User: How does an antibody grip a helical surface where methionine, leucine and tryptophan lie among charged and polar side chains? That is the problem at this site on a HEPN domain-containing protein from Prevotellaceae.

Target: MGLTNDERSSLVELRLEKAKRFIAEAEQMLSMGLWDLAANRFYYSCFHAAQALLIHYGLSAHTHAGTLGVFGMNFVKTGKIDKELGAFFSRMEQLRMKADYNCEYDVSNSDVENMLQPAHDFLNSIIKLIKEKQ

Starting Fv: VH: EVQLVQSGAEVKKPGSSVKVSCKASGGTFSRDVISWVRQAPGQGLEWMGVIFLLFGRTDYAQKFQGRVTITADESTSTAYMELSSLRSEDTAVYYCARFGGRYSASSGVYWGQGTLVTVSS VL: NFMLTQPHSVSESPGKTVTISCTRSSGDIKRNTVQWYQQRPGSAPTTVIYRNSERQSGVPDRFSGSIDSSSNSASLTISGLKTEDEADYYCQSNERRKPILVFGGGTKLTVL

In silico complex, binder last:
Amino acid sequence: MGLTNDERSSLVELRLEKAKRFIAEAEQMLSMGLWDLAANRFYYSCFHAAQALLIHYGLSAHTHAGTLGVFGMNFVKTGKIDKELGAFFSRMEQLRMKADYNCEYDVSNSDVENMLQPAHDFLNSIIKLIKEKQ
Amino acid sequence: EVQLVQSGAEVKKPGSSVKVSCKASGGTFSRDVISWVRQAPGQGLEWMGVIFLLFGRTDYAQKFQGRVTITADESTSTAYMELSSLRSEDTAVYYCARFGGRYSASSGVYWGQGTLVTVSS
Amino acid sequence: NFMLTQPHSVSESPGKTVTISCTRSSGDIKRNTVQWYQQRPGSAPTTVIYRNSERQSGVPDRFSGSIDSSSNSASLTISGLKTEDEADYYCQSNERRKPILVFGGGTKLTVL
Repeated sequence: MGLTNDERSSLVELRLEKAKRFIAEAEQMLSMGLWDLAANRFYYSCFHAAQALLIHYGLSAHTHAGTLGVFGMNFVKTGKIDKELGAFFSRMEQLRMKADYNCEYDVSNSDVENMLQPAHDFLNSIIKLIKEKQ
Repeated sequence: EVQLVQSGAEVKKPGSSVKVSCKASGGTFSRDVISWVRQAPGQGLEWMGVIFLLFGRTDYAQKFQGRVTITADESTSTAYMELSSLRSEDTAVYYCARFGGRYSASSGVYWGQGTLVTVSS
Repeated sequence: NFMLTQPHSVSESPGKTVTISCTRSSGDIKRNTVQWYQQRPGSAPTTVIYRNSERQSGVPDRFSGSIDSSSNSASLTISGLKTEDEADYYCQSNERRKPILVFGGGTKLTVL
């Protein structure tokens, strides 16, 4: 990817801003009992955070599955991102795929409420890693 | 404490617009969700639209799409609902309702006192 | 789109228990939040129950909310009925995938 350092930094910050916004939106949606919308926002927060990390490292992926694969190979298997957070991201992508195909999925309202802490942990781990490699 | 105070009653002519305010106190305004609901005389509650205060996202009932605009001013903790092209059937009491996050001081749903808007020639 | 159906009126004697139903026409009621509002004549609505079963601050514990998945309905139960409970009661829920609120038609509770 032929990005300048300024262009890369701008894209990274744009993606991180989206990730932070989507977590905040998910919290609001939980407050109204909009659990399915909240789950959607949690996944897309994770997706944008992962994309920011990929861009920061000069990596790219253009699909949901591709992002999960590149992220897993470069950050989870290497120990840069905790295995539990990698598993969380994988589960969130699986949930997104089931919802997109209108398939039945086993996610309770309580399960969605319990996504809040792991979503924050995932985002914060990525932010910390990006700052360490500046 | 958590309060919603709305602007006073208004009498309007058909074809004009009305802008109702809803000033919130207590809790963290920017973390809450404001819905606007109206009630025509002798009728039930009718949802008009919502604003998610965090980023100003709005959604409107189809019936009011194109005539209603919901805004907010964080600096004054005030939400606004503007309804244009008024008709006599828009005569109603207009309420704001504040949805607060679980565990916050504004947790639950709080209602303003209502604003009567009368549309007559 | 969906509807919330409530009985038009219910009545019961002081001290007894009344249950007001709210049936959702489509979509799973348990996956969407249900609020219950009380409105006395000439007054703004006030919240009794939010998030299916949580009582609003200041609401006595004789008010309770519940969900019945088999009938796709919510219920507001008022035990130890008092004359001051005489009011209109509205249920409200949301669409699953949009922040669109829907109100029931309201139930007039009479305490005889």

Advisor: It has to cover nonpolar groups while leaving polar ones with partners or water. Every structure and outcome discussed here is computed by a predictive model, not measured. HC and LC mark the binder's heavy and light chains, and unprefixed residues are the target's. Numbering runs sequentially along each chain.

User: What does HC V33Y/LC T33V do?

Advisor: This candidate is about level with the start by the score. The tyrosine lies against M32 as valine did, and the LC valine keeps threonine's contacts with G33 and W35. Neither gains a partner, and the start remains the working design.

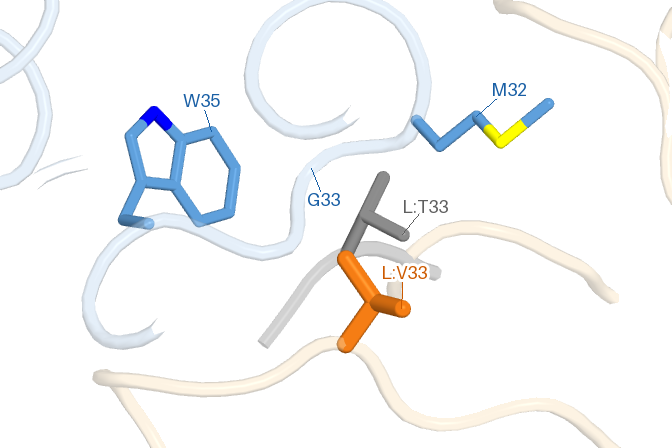
LC T33V beside M32, G33 and W35, with the old side chain gray, the new one orange and target residues blue. Only one of the repeated predictions is pictured each time, with dashes for its possible hydrogen bonds; the text counts only contacts that most of the models share.

User: And HC F99L/LC R31Y/LC N94L?

Advisor: It is far inferior by the score. Originally HC F99 meets M32, LC R31 hydrogen-bonds to the V107 backbone and LC N94 rests against L34. The candidate cannot be placed reliably, so the damage cannot be traced to one edit.

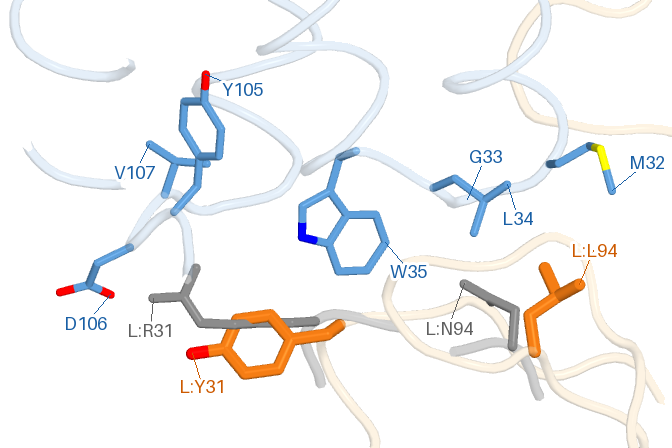
LC R31Y/LC N94L with target L34, W35, Y105 and V107.

User: What about HC F99Y/LC K30G?

Advisor: The score hardly moves. Tyrosine preserves an aromatic ring against M32. The glycine loses a backbone hydrogen bond to N109, while LC R96 trades its bond to Y105 for a salt bridge with E104, perhaps compensating. Neither edit is kept.

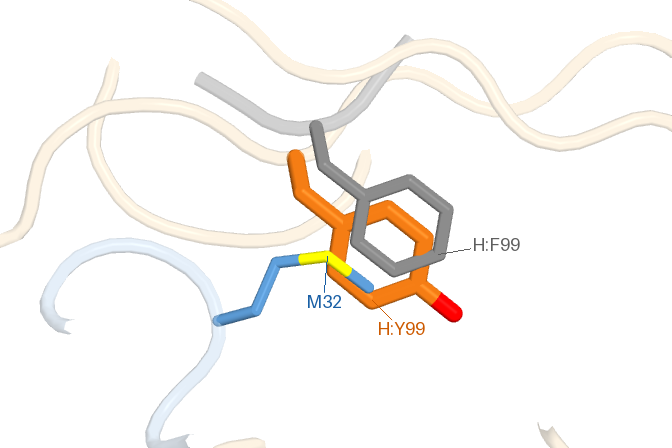
HC F99Y next to target M32.

User: How does HC V33I/HC R57F fare?

Advisor: By the score it is far inferior. HC V33 sits against M32 and HC R57 grazes M29, but their replacements have no dependable placement. Crowding is possible, although tyrosine was tolerated at HC 33, so size alone there is a poor explanation.

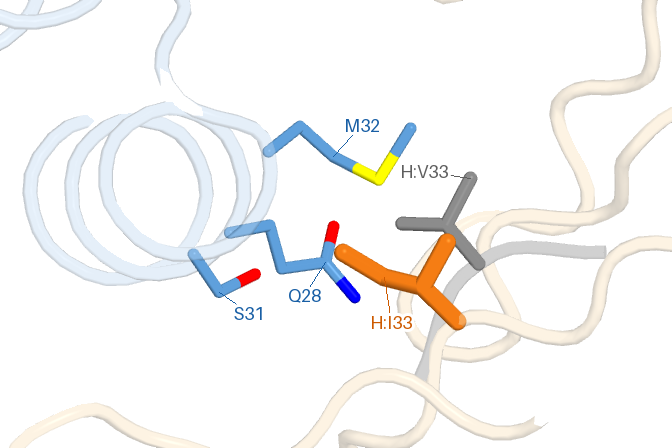
HC V33I near target Q28, S31 and M32.

User: And HC G100L/LC T33R?

Advisor: That pair is inferior by the score. Small residues, one skimming S31 and the other against G33 and W35, become bulky ones, and the binding geometry turns uncertain. There may be too little room for one or both.

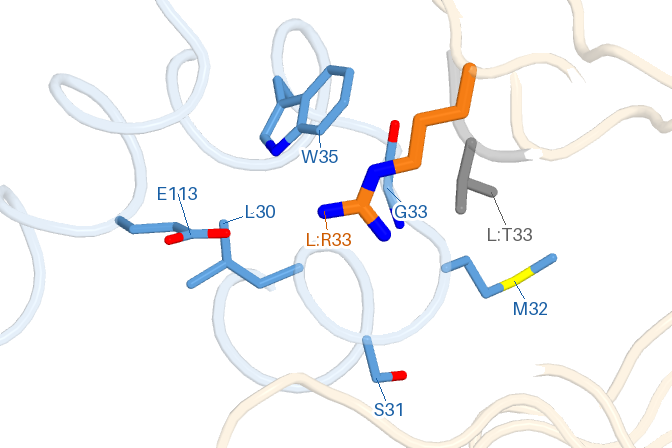
LC T33R among target S31, G33 and W35.

User: What comes of LC R96N/LC L101I?

Advisor: It roughly ties with the working design, which stays. Asparagine gives up arginine's salt bridge with D36 and hydrogen bond to Y105. Isoleucine still meets M32, and new contacts of HC V50 with M32 and HC F52 with L34 may offset the loss.

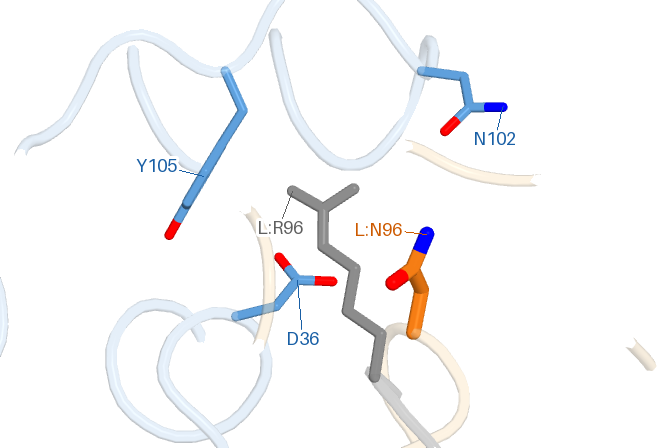
LC R96N with target D36, N102 and Y105.

User: And LC T33D/LC R97S?

Advisor: The score is essentially unchanged, so the pair is not adopted. Aspartate keeps the G33 and W35 contacts and adds a hydrogen bond to W35, while serine loses arginine's bond to N102. Elsewhere, nonpolar contacts appear as LC R51 loses its salt bridge with E113.

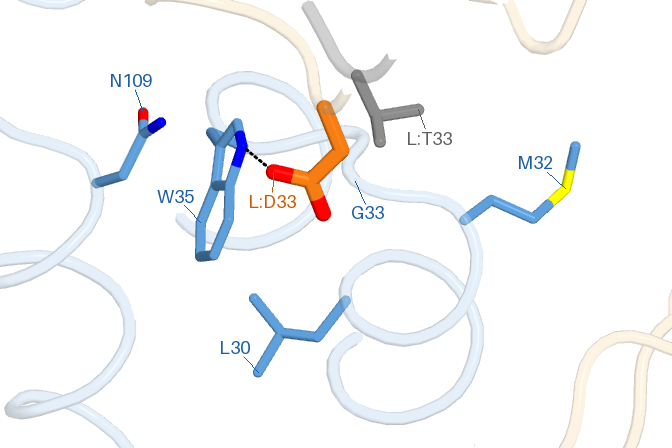
LC T33D beside target G33 and W35.

User: What about HC R57L/LC R96I?

Advisor: This one is inferior by the score. Leucine loses the faint M29 contact, and isoleucine cannot supply the D36 salt bridge or Y105 bond. Asparagine lost those too in a candidate that tied, so a nonpolar group beside the acid, or the HC edit, may be the cost.

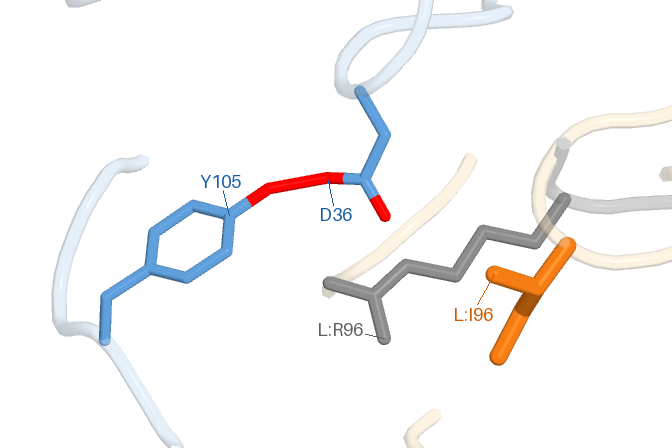
LC R96I near target D36 and Y105.

User: How does HC R31K/LC R97S do?

Advisor: It is superior by the score and becomes the working design. Lysine loses the E27 salt bridge and serine the N102 bond, but HC F52 reaches L34, LC N94 bonds to the G33 backbone, and LC R96 pairs backbone to backbone with D36. The loops may settle better, though LC R97S also appeared in a tie and cannot take sole credit.

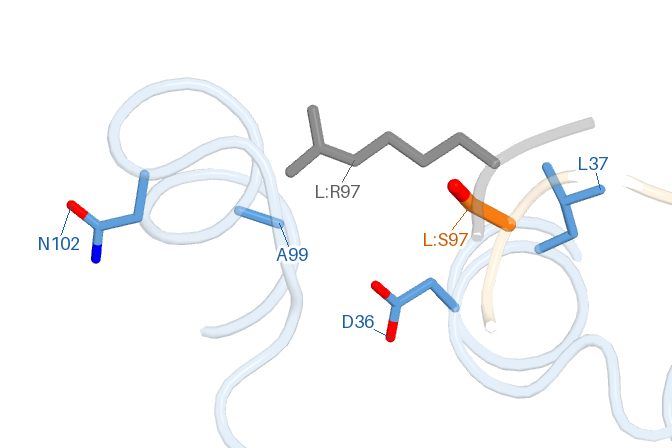
LC R97S with target D36, L37 and N102.

User: And HC F52L/LC R31L/LC L101F?

Advisor: The candidate is far inferior by the score. It alters a ring spanning Q28, M29, M32 and L34, an arginine bonded to the V107 backbone, and a leucine against M32. No trustworthy arrangement emerges to show which change matters most.

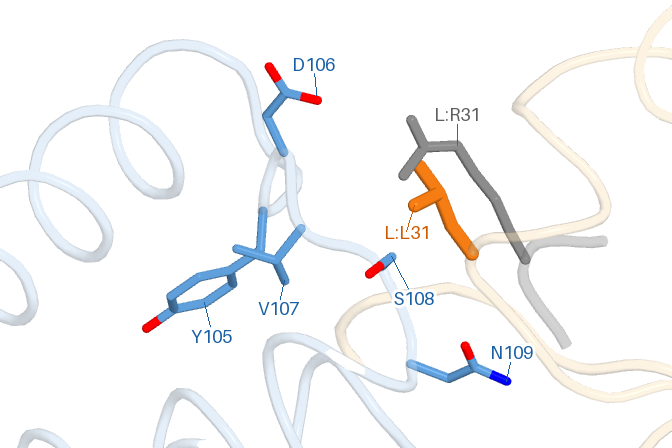
LC R31L alongside target Y105, V107 and N109.

User: What does HC L54A/HC R102F do?

Advisor: By the score it is superior, and both edits are carried forward. Alanine keeps the A24 contact, adds E25 and bonds through its backbone to Q28, suggesting that a smaller side chain lets the loop approach. Phenylalanine exchanges the E113 salt bridge for packing against L30, S31 and E113, a surface that may suit a flat ring. Their separate contributions are unknown.

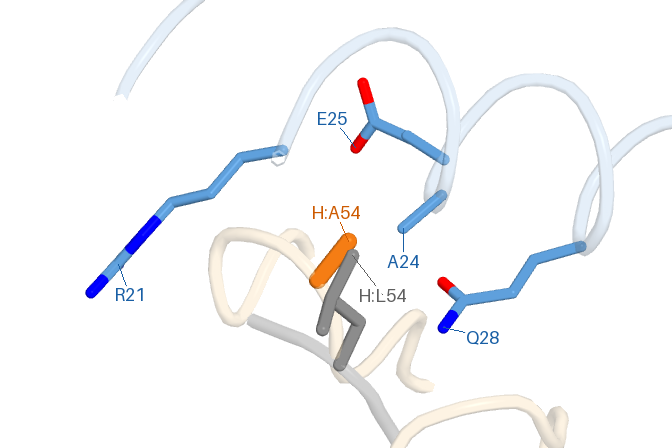
HC L54A with target R21, A24, E25 and Q28.

User: And HC L53P/HC Y103N/LC E95H?

Advisor: It is inferior by the score. Proline, which lacks a backbone NH, loses the bond to Q28. Asparagine abandons tyrosine's contacts with E27, L30 and L116 and its bond to the E113 backbone. Either loss could matter, while LC 95 stays peripheral near L34.

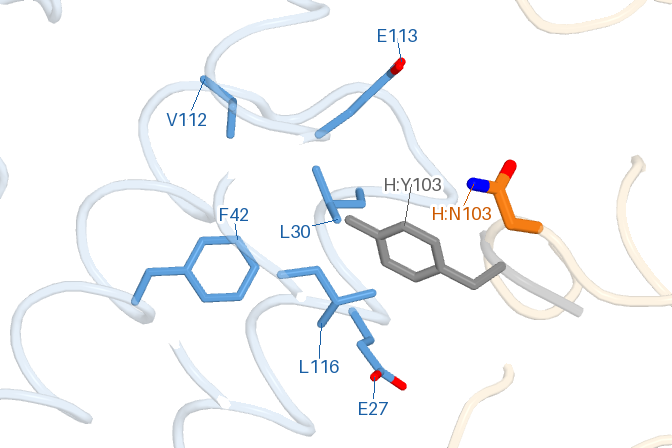
HC Y103N among target E27, L30, E113 and L116.

User: What about HC V50I/LC R31G?

Advisor: That is far inferior by the score. Isoleucine retains the M32 contact. Glycine makes a backbone bond to W35 but removes an arginine that brushes a broad area, including acidic D36 and E104. Lost charge complementarity may contribute, though the contacts do not explain so large a drop.

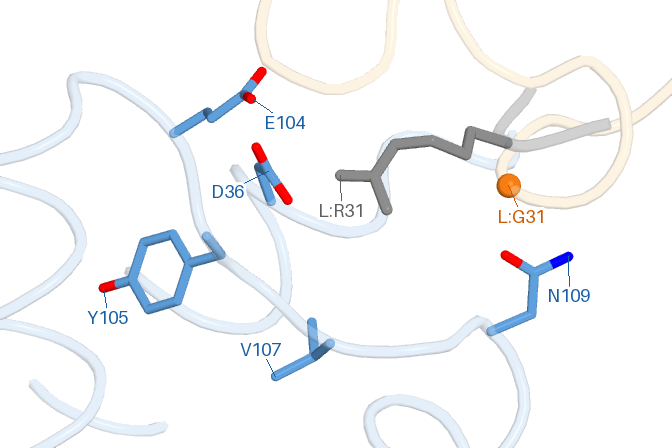
LC R31G with target D36, E104, Y105 and V107.

User: And HC F102W/LC P99L?

Advisor: By the score, the pair is far inferior. Tryptophan adds W35 to phenylalanine's contacts, and leucine meets L34 more fully than proline. However, HC S30 and HC L53 lose backbone bonds to Q28, and HC V50 leaves M32. The added bulk may shift the whole binder.

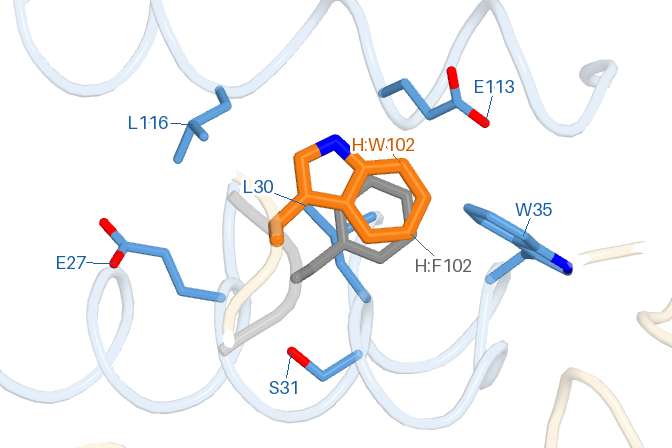
HC F102W near target L30, S31, W35 and E113.

User: How does HC D32S/LC P99D fare?

Advisor: It comes out inferior by the score. Serine turns a slight Q28 contact into a backbone bond, but HC A54 leaves A24 and E25. Aspartate presses a charge against nonpolar L34, which plausibly carries a cost in shed water.

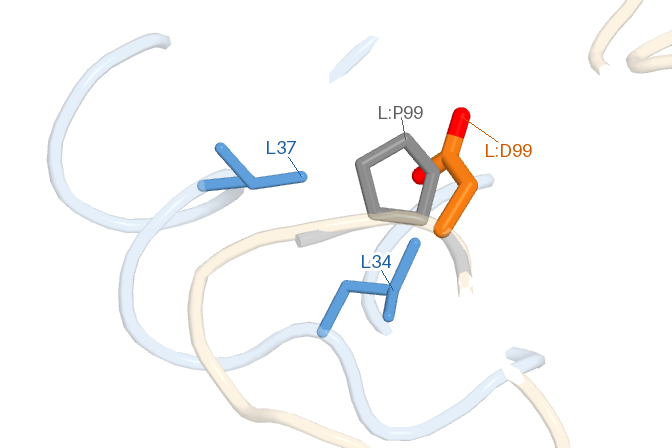
LC P99D beside target L34 and L37.

User: And HC A54D/LC R96S?

Advisor: This candidate is inferior by the score. Aspartate keeps the Q28 bond but loses A24 and E25, possibly repelled by the glutamate. Serine replaces none of arginine's interactions with W35, D36, V107 and N109. Either edit could be responsible.

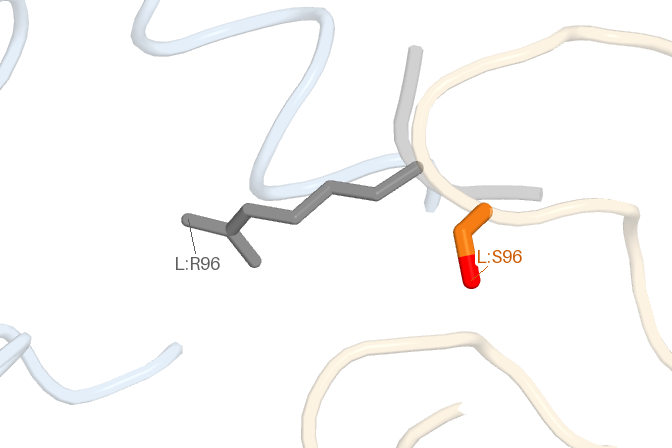
LC R96S, with the old binder overlaid on the new pose and no target residue near enough to draw.

User: What about LC E54K/LC P99V/LC L101V?

Advisor: It is superior by the score and becomes the working design. LC V99 settles against L34, which proline only grazed, while LC V101 eases away from M32. LC 54 has no stable contact before or after. LC N94 also gains L34, and LC T33 bonds to W35. Leucine and aspartate at LC 99 reached L34 too, so any benefit from valine may lie in being both compact and nonpolar.

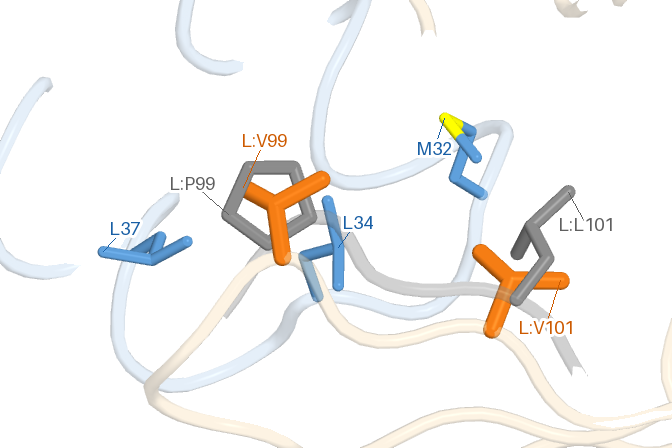
LC P99V/LC L101V with target M32, L34 and L37.

User: Which design is best overall?

Advisor: The one carrying HC R31K/HC L54A/HC R102F/LC E54K/LC R97S/LC P99V/LC L101V is far superior to the start by the score, and its interface is confidently predicted.

Its sequence: VH: EVQLVQSGAEVKKPGSSVKVSCKASGGTFSKDVISWVRQAPGQGLEWMGVIFLAFGRTDYAQKFQGRVTITADESTSTAYMELSSLRSEDTAVYYCARFGGFYSASSGVYWGQGTLVTVSS VL: NFMLTQPHSVSESPGKTVTISCTRSSGDIKRNTVQWYQQRPGSAPTTVIYRNSKRQSGVPDRFSGSIDSSSNSASLTISGLKTEDEADYYCQSNERSKVIVVFGGGTKLTVL

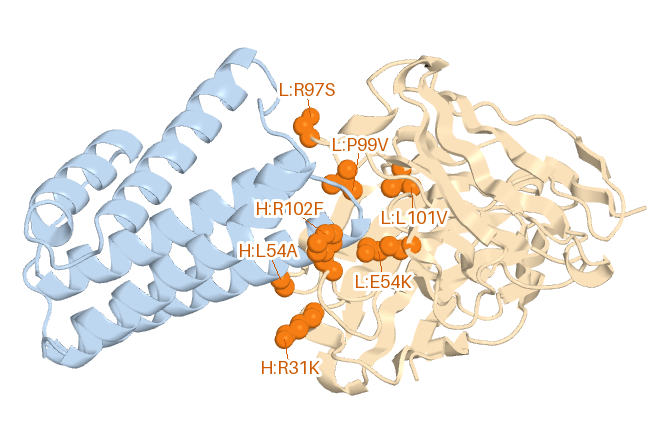
The final complex, with the target pale blue, the binder pale orange and side chains that differ from the start as orange spheres.

User: So what does this target want from a binder?

Advisor: The predictions favor nonpolar cover over M32 and L34, supplied by HC V33, HC V50, HC F52, HC F99 and LC V99, with aromatic HC F102 and HC Y103 around L30. They favor a small residue at HC 54, beside the HC F55 ring on R21, F22 and E25, and backbone groups free to bond with Q28. At the polar edge, they favor LC R96 paired with D36, a small LC S97, and LC R31 reaching the backbone around Y105.

Since the edits come in groups, the cautions are inferences. Avoid replacing LC R31, as every candidate doing so is far inferior by the score. Also avoid removing the rings at HC 52 and HC 103, enlarging HC 102 to tryptophan, or placing acids beside E25 or L34.